The target is the bacterial transcriptional regulatory protein YycF: MSDKSSARTILVVDDDPDVVEQLTLSLAAKGYKVVAAGSQAEAEETLLGLQPDLAIFDLMMENMDSGFVLCHTVKKLYPGTPVILLTAVTAQTGVAFATQTAEARSWIKADTVLDKPARPEQIAAEVARLLRTPVAGDAHAHA

The starting design is a helical minibinder of 86 residues: SLEEARKAFERKVEELRREVERAIKDRGKSIEETIRYLEEVFLRYIRELMETLKREGLDEYQIGRFLYRFIIMFNLLMEEFERERQ

The site combines a hydrophobic surface, including the target's Leu59, Met64, Phe68, Phe97 and Trp107, with the acidic Asp65. The binder meets it mainly through helix 3, from Glu60 to Met73, while Leu43 reaches over from helix 2.

All structures here are computed, and every outcome comes from comparing predicted interfaces, not from measurement. Each step edits the incumbent, the best design so far, and only a variant that ranks higher replaces it.

## Step 1: Leu43

What happens with isoleucine in place of the binder's Leu43? The variant ranks lower. Leucine rests against the target's Phe97, whereas isoleucine leaves the binder without a reliable placement. The two are the same size, so branching next to the backbone may be what fits poorly.

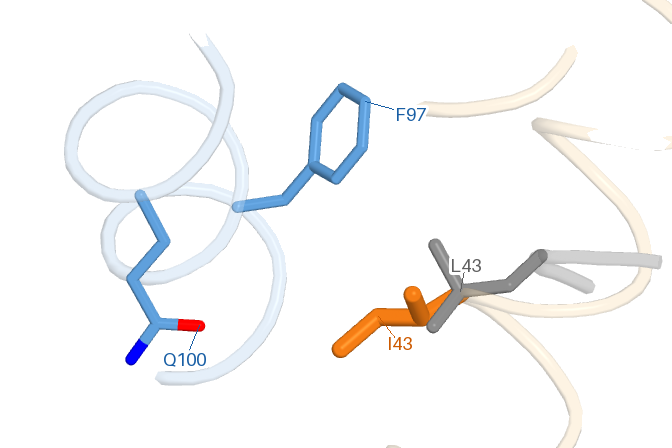
Isoleucine (orange) in place of Leu43 (gray), with the target's Phe97 and Gln100 in blue. These views use one predicted model apiece and draw its polar contacts as dashes; the text goes by what most predictions agree on, which may be fewer bonds.

## Step 2: Phe74

Does methionine in place of Phe74, on helix 3, make a difference? The ranking hardly moves. The ring has no consistent partner, and the flexible methionine only grazes the target's Gly94. Phe74 stays.

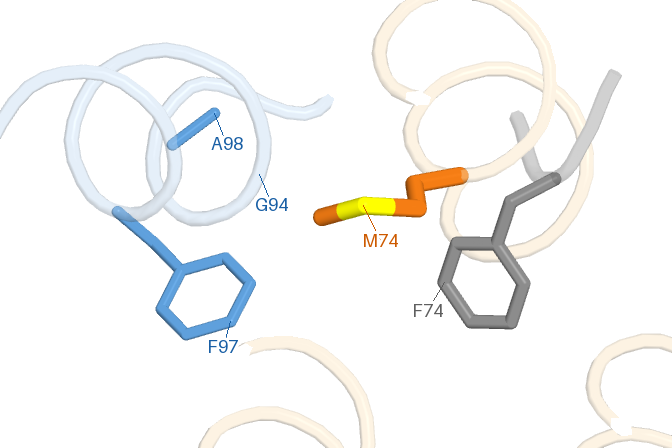
Methionine in place of Phe74, with the target's Gly94, Phe97 and Ala98.

## Step 3: Leu43 and Arg65

How about valine in place of Leu43 and alanine in place of Arg65, on helix 3? This is a predicted loss, with an uncertain pose. Valine shortens the side chain facing the target's Phe97, and alanine cannot reproduce arginine's salt bridge to Asp65. Either edit could be responsible.

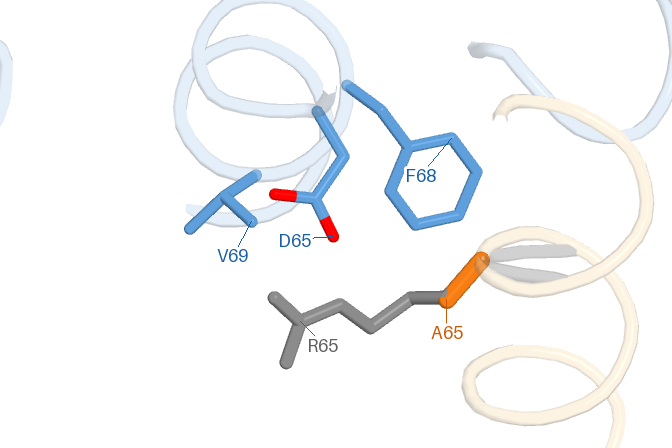
Alanine in place of Arg65, overlaid on the incumbent's pose, with the target's Asp65, Phe68 and Val69.

## Step 4: Glu39

What does glutamine in place of Glu39 do on helix 2? It leaves the ranking about level and is not kept. The edit removes a charge, but neither side chain holds a steady contact with the target in this pose.

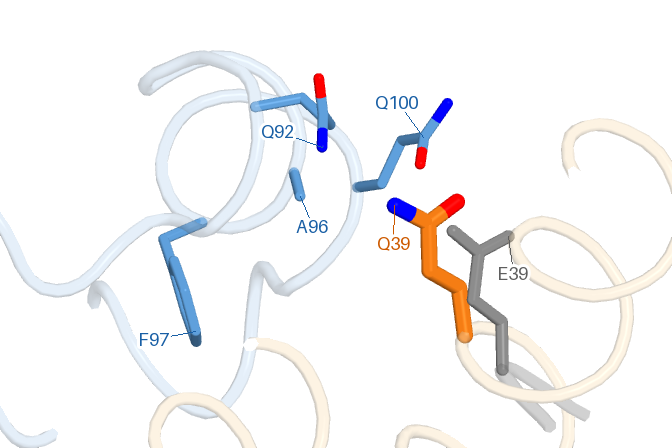
Glutamine in place of Glu39, with the target's Gln92, Ala96, Phe97 and Gln100.

## Step 5: Thr34 and Met73

Would histidine in place of both Thr34 and Met73 matter? There is no clear predicted change. Position 34, on helix 2, engages nothing on the target, and on helix 3 His73 lies against the target's Met64 as methionine does. The incumbent stands.

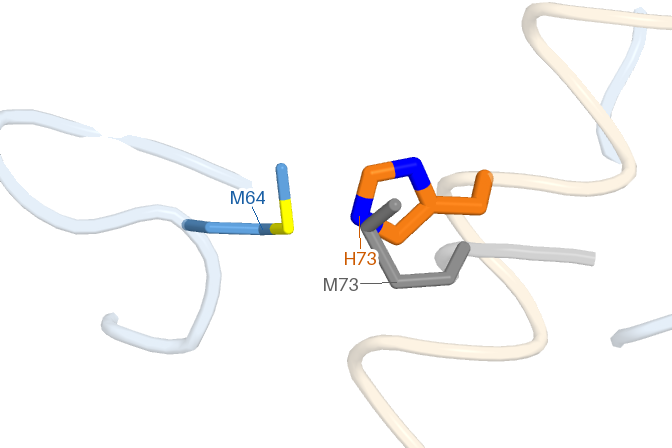
Histidine in place of Met73, with the target's Met64.

## Step 6: Lys25

What follows from glutamate in place of Lys25, a charge reversal on helix 1? The variant ranks about the same and is set aside. The lysine has no regular target contact to lose, though the variant's pose is too uncertain to interpret.

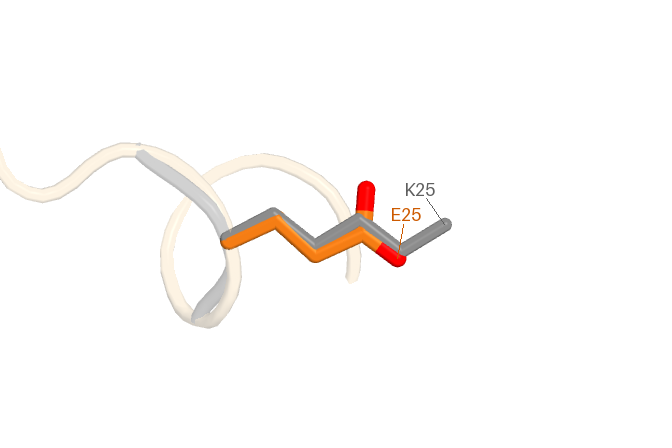
Glutamate in place of Lys25, overlaid on the incumbent's pose, with no target residue near enough to draw.

## Step 7: Ile63 and Glu82

How does helix 3 take leucine in place of Ile63 and tryptophan in place of Glu82? The result is roughly a tie, so neither is kept. Ile63 sits against the target's Trp107, while leucine only brushes it and Glu103, and the new tryptophan finds no partner. The binder's Tyr68 loses its hydrogen bond to the target's Leu59 backbone and its contact with Asp65, which the binder's Ile72 now touches. These contacts do not explain why the ranking holds.

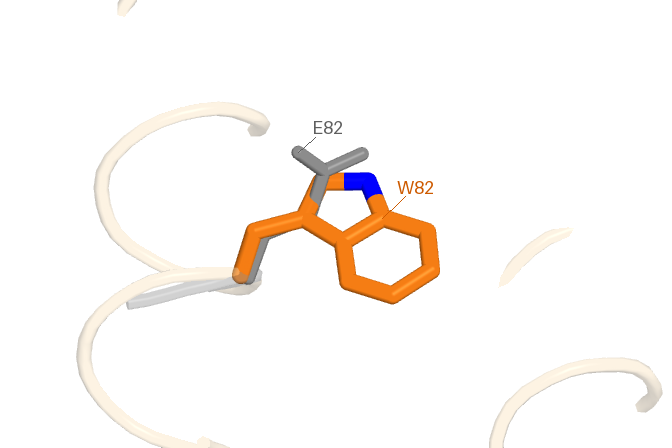
Tryptophan in place of Glu82, with the old binder overlaid on the new pose and no target residue near enough to draw.

## Step 8: Glu79

What comes of glutamine in place of Glu79, late in helix 3? It brings a predicted gain and is carried forward. Glutamate only skims the target's Thr90, but glutamine hydrogen-bonds to the backbone of Val89. An amide can donate a hydrogen bond where a carboxylate cannot, which may suit this loop. The pose also shifts, parting the binder's Leu43 from the target's Phe97 and breaking the salt bridge from the binder's Arg69 to Asp65.

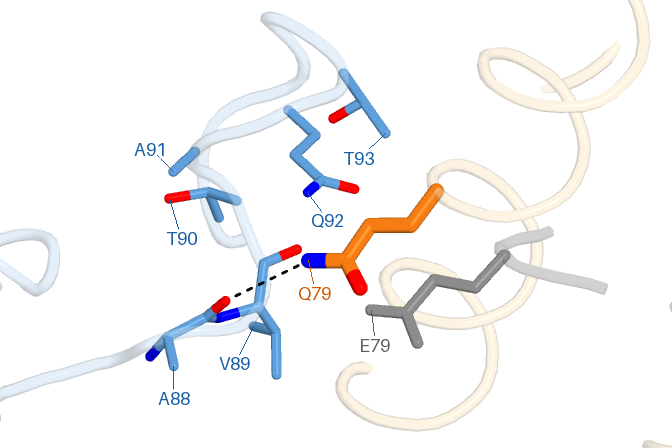
Glutamine in place of Glu79, with the target's stretch from Ala88 to Thr93.

## Step 9: Leu67 and Met78

Where do phenylalanine in place of Leu67 and serine in place of Met78, both on helix 3, leave the design? It ranks lower, with no dependable pose. In the incumbent, these residues meet the target's Trp107 and Thr93 respectively. The ring may crowd the first contact, or serine may give up useful packing at the second.

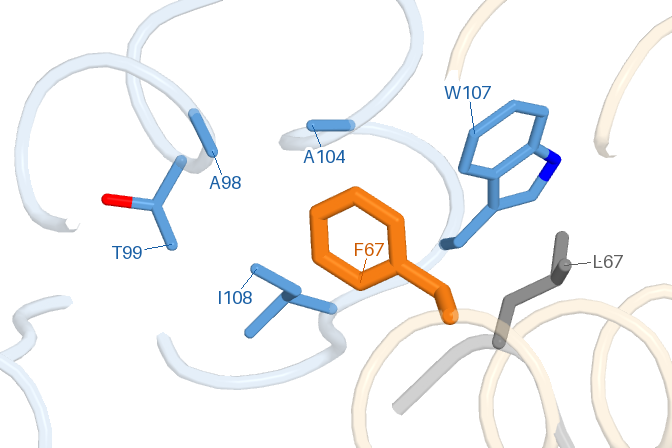
Phenylalanine in place of Leu67, with the target's Ala98, Trp107 and Ile108 among those drawn.

## Step 10: Glu39 and Ile71

What if glutamine in place of Glu39 returns, alongside methionine in place of Ile71 on helix 3? The pair ranks higher, and both edits join the incumbent. Glu39 scarcely reaches the target's Val95, whereas Gln39 hydrogen-bonds to the Thr93 backbone and leans on Phe97. Position 71 trades Phe97 for the target's Ala98, Trp107 and Ile108, plausibly through methionine's longer reach. The binder's Phe42 and Leu43 also settle onto Phe97, with Leu43 adding Thr101.

Glutamine alone is neutral in step 4, but the pose has since moved, so neither edit can take sole credit.

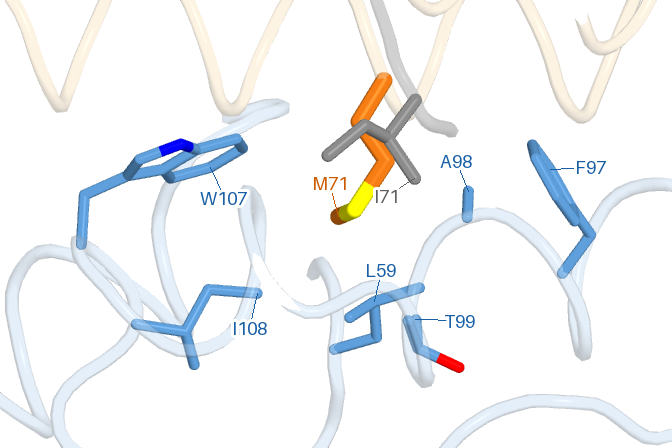
Methionine in place of Ile71, with target residues including Phe97, Ala98, Trp107 and Ile108.

## Step 11: Leu43 and Arg65

How does the binder fare with phenylalanine in place of Leu43 and glutamine in place of Arg65? The predicted loss is large. Phe43 keeps the target's Phe97 and Thr101 and adds Ala98, so extra contacts guarantee nothing. Gln65 still touches the target's Phe68, but offers Asp65 a hydrogen bond instead of a salt bridge, and the binder's Arg69 loses touch with that aspartate. Lost charge, added bulk or both may be the cause.

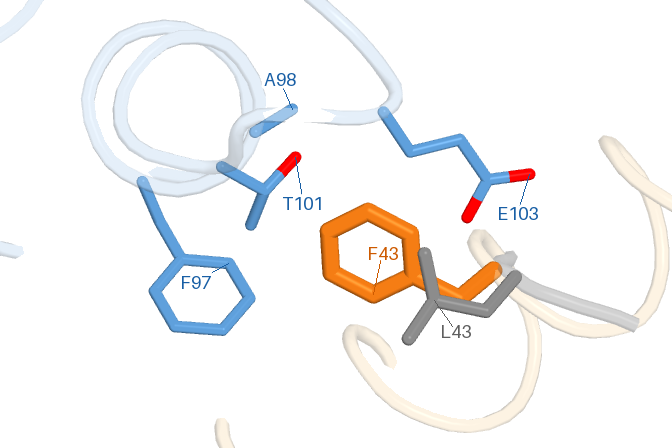
Phenylalanine in place of Leu43, with the target's Phe97, Ala98, Thr101 and Glu103.

## Step 12: Phe74

What does one extra hydroxyl do, with tyrosine in place of Phe74? It produces a predicted loss. Phenylalanine now lies on the target's Gly94, while tyrosine only grazes Thr93. The binder's Met78 picks up Thr93, but its Tyr68 and Met71 both let go of the target's Trp107. The longer, more polar side chain may unsettle packing well beyond its own position.

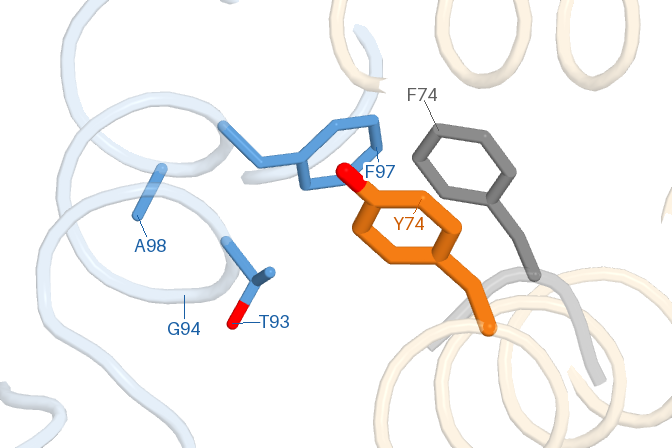
Tyrosine in place of Phe74, with the target's Thr93, Gly94, Phe97 and Ala98.

## Step 13: Tyr68 and Met78

And asparagine in place of Tyr68, with serine in place of Met78? This variant ranks lower. Tyrosine hydrogen-bonds to the target's Leu59 backbone and nestles among Leu59, Asp65, Gly67, Phe68 and Trp107, of which asparagine retains only Phe68. Position 78 exchanges packing on Gly94 for a hydrogen bond to Thr93. The binder's Ile46 and Met50 reach Trp107 as its Met71 withdraws, and its Tyr61 leaves Phe68. The missing ring is a likely cause, though serine also features in step 9's loss.

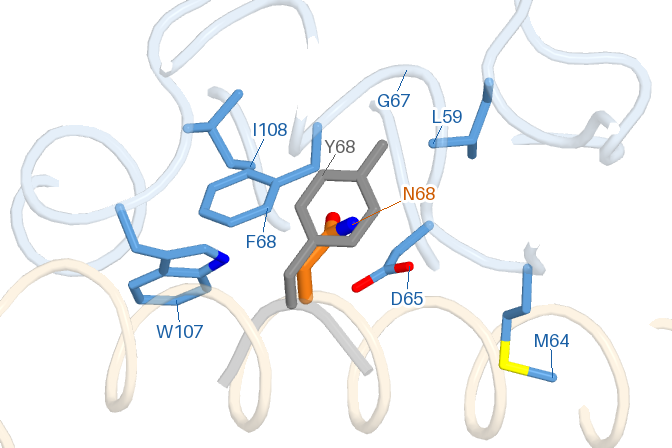
Asparagine in place of Tyr68, with target residues including Leu59, Asp65, Phe68 and Trp107.

## Step 14: Phe42

How does tyrosine in place of Phe42, on helix 2, compare? It ranks higher and is kept. Both rings contact the target's Phe97 and Ala98. Nearby, the binder's Ile46 gains the target's Trp107 while Leu43 loses Thr101. No hydrogen bond to the target appears for the hydroxyl, so the reason for the gain is unclear.

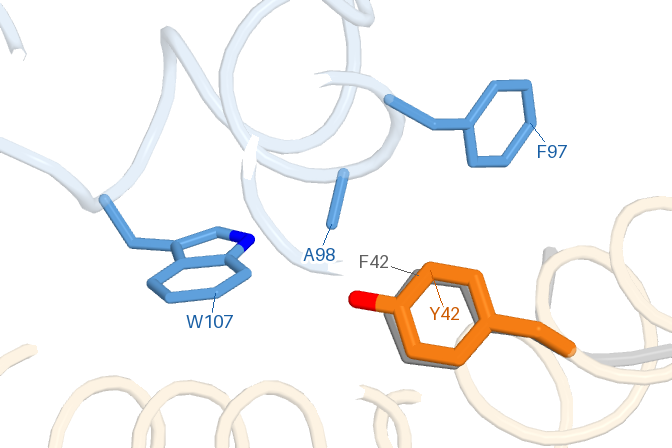
Tyrosine in place of Phe42, with the target's Phe97, Ala98 and Trp107.

## Step 15: Tyr61 and Phe74

What results from proline in place of Tyr61 and leucine in place of Phe74? The design ranks far lower and cannot be placed with confidence. In the incumbent, Tyr61 meets the target's Phe68 and His72, and Phe74 covers Gly94. Both aromatic rings disappear, and proline may distort the start of helix 3, but the effects cannot be separated.

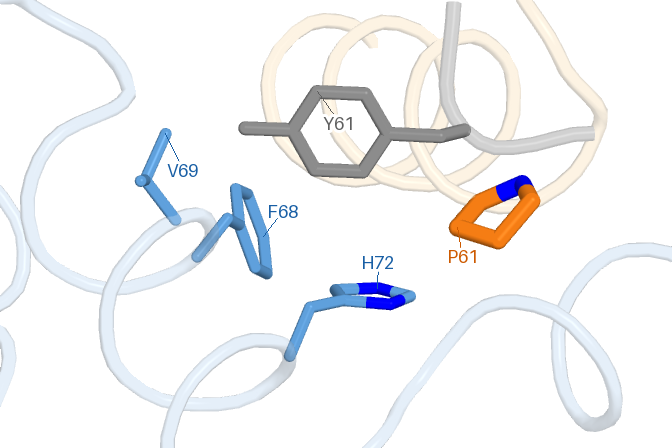
Proline in place of Tyr61, with the target's Phe68, Val69 and His72.

## Step 16: Tyr61 and Arg69

What about phenylalanine in place of Tyr61 and aspartate in place of Arg69, further along helix 3? A large predicted loss follows, with no trustworthy pose. Arg69 lies along the target's Met64 and, in this incumbent, again forms a salt bridge with Asp65. Aspartate there would probably repel that acid, while phenylalanine preserves a ring for the target's Phe68 and His72. Charge reversal is the likelier explanation, although it is not tested alone.

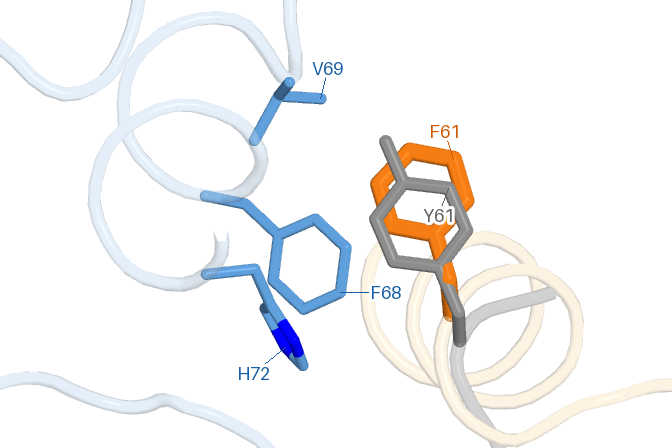
Phenylalanine in place of Tyr61, with the target's Phe68, Val69 and His72.

## Step 17: Met73 and Asn75

What is the effect of histidine in place of Met73 and glycine in place of Asn75, within helix 3? Together they give a predicted gain, and both are kept. His73 maintains contact with the target's Met64. Asn75 packs against the target's Val89 and Val95 and hydrogen-bonds to the latter's backbone, while glycine only brushes that stretch. The binder's Gln79 now bonds to the Ala88 backbone and rests on Val89, although its Tyr42 loses Phe97 and its Arg69 loses the salt bridge. Glycine usually destabilizes helices, but here it may make room for the target's loop. Its share of the gain is not isolated.

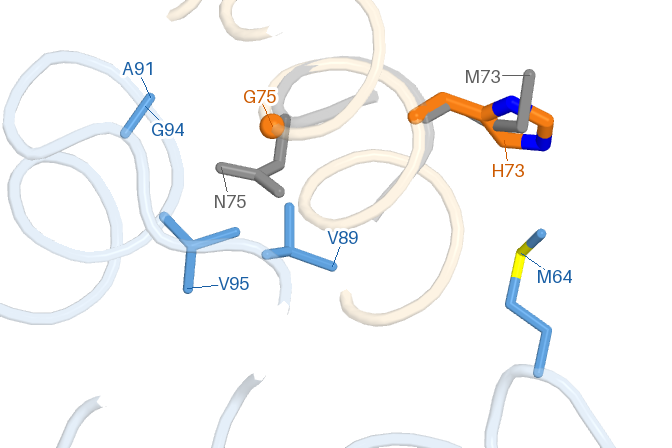
Glycine in place of Asn75 and histidine in place of Met73, with target residues including Met64, Val89, Gly94 and Val95.

## What the predictions favor

The best design overall carries Gln39, Tyr42, Met71, His73, Gly75 and Gln79, ranks far higher than the start, and has a confidently predicted interface.

Its sequence is: SLEEARKAFERKVEELRREVERAIKDRGKSIEETIRYLQEVYLRYIRELMETLKREGLDEYQIGRFLYRFMIHFGLLMQEFERERQ

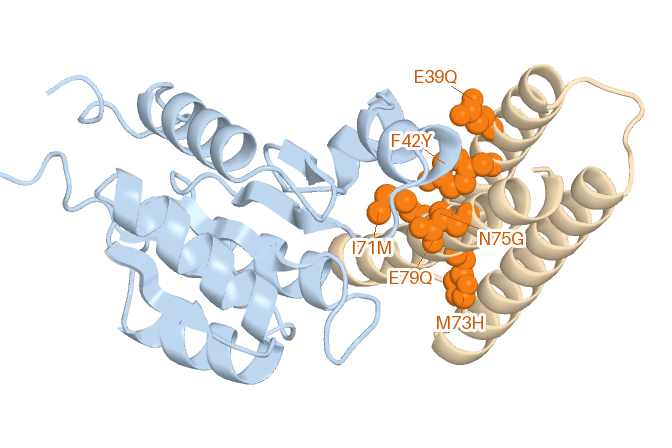
The final complex, with the target pale blue, the binder pale orange and side chains that differ from the start as orange spheres.

The predictions favor a broad aromatic and hydrophobic face on the binder's helix 3. Tyr68 spans the target's Leu59, Phe68 and Trp107, flanked by Tyr61 on Phe68 and His72, Leu67 and Met71 on Trp107, Ile72 on Leu59, Met60 and Met64, and Phe74 on Gly94. From helix 2, they favor tyrosine at 42 and leucine at 43, beside the target's Ala98 and Phe97.

Around that face, the preferred designs keep arginines at 65 and 69 near the target's Asp65, with Arg65 supplying the salt bridge. Neutral amides at 39 and 79 hydrogen-bond to the target's backbone, and a minimal residue is accommodated at 75.

The predictions argue against isoleucine at binder position 43 and tyrosine at 74. Paired edits also warn, less specifically, against resizing Leu43, removing or reversing the positive charges facing Asp65, shrinking Tyr68 or Met78, enlarging Leu67, and putting proline at 61.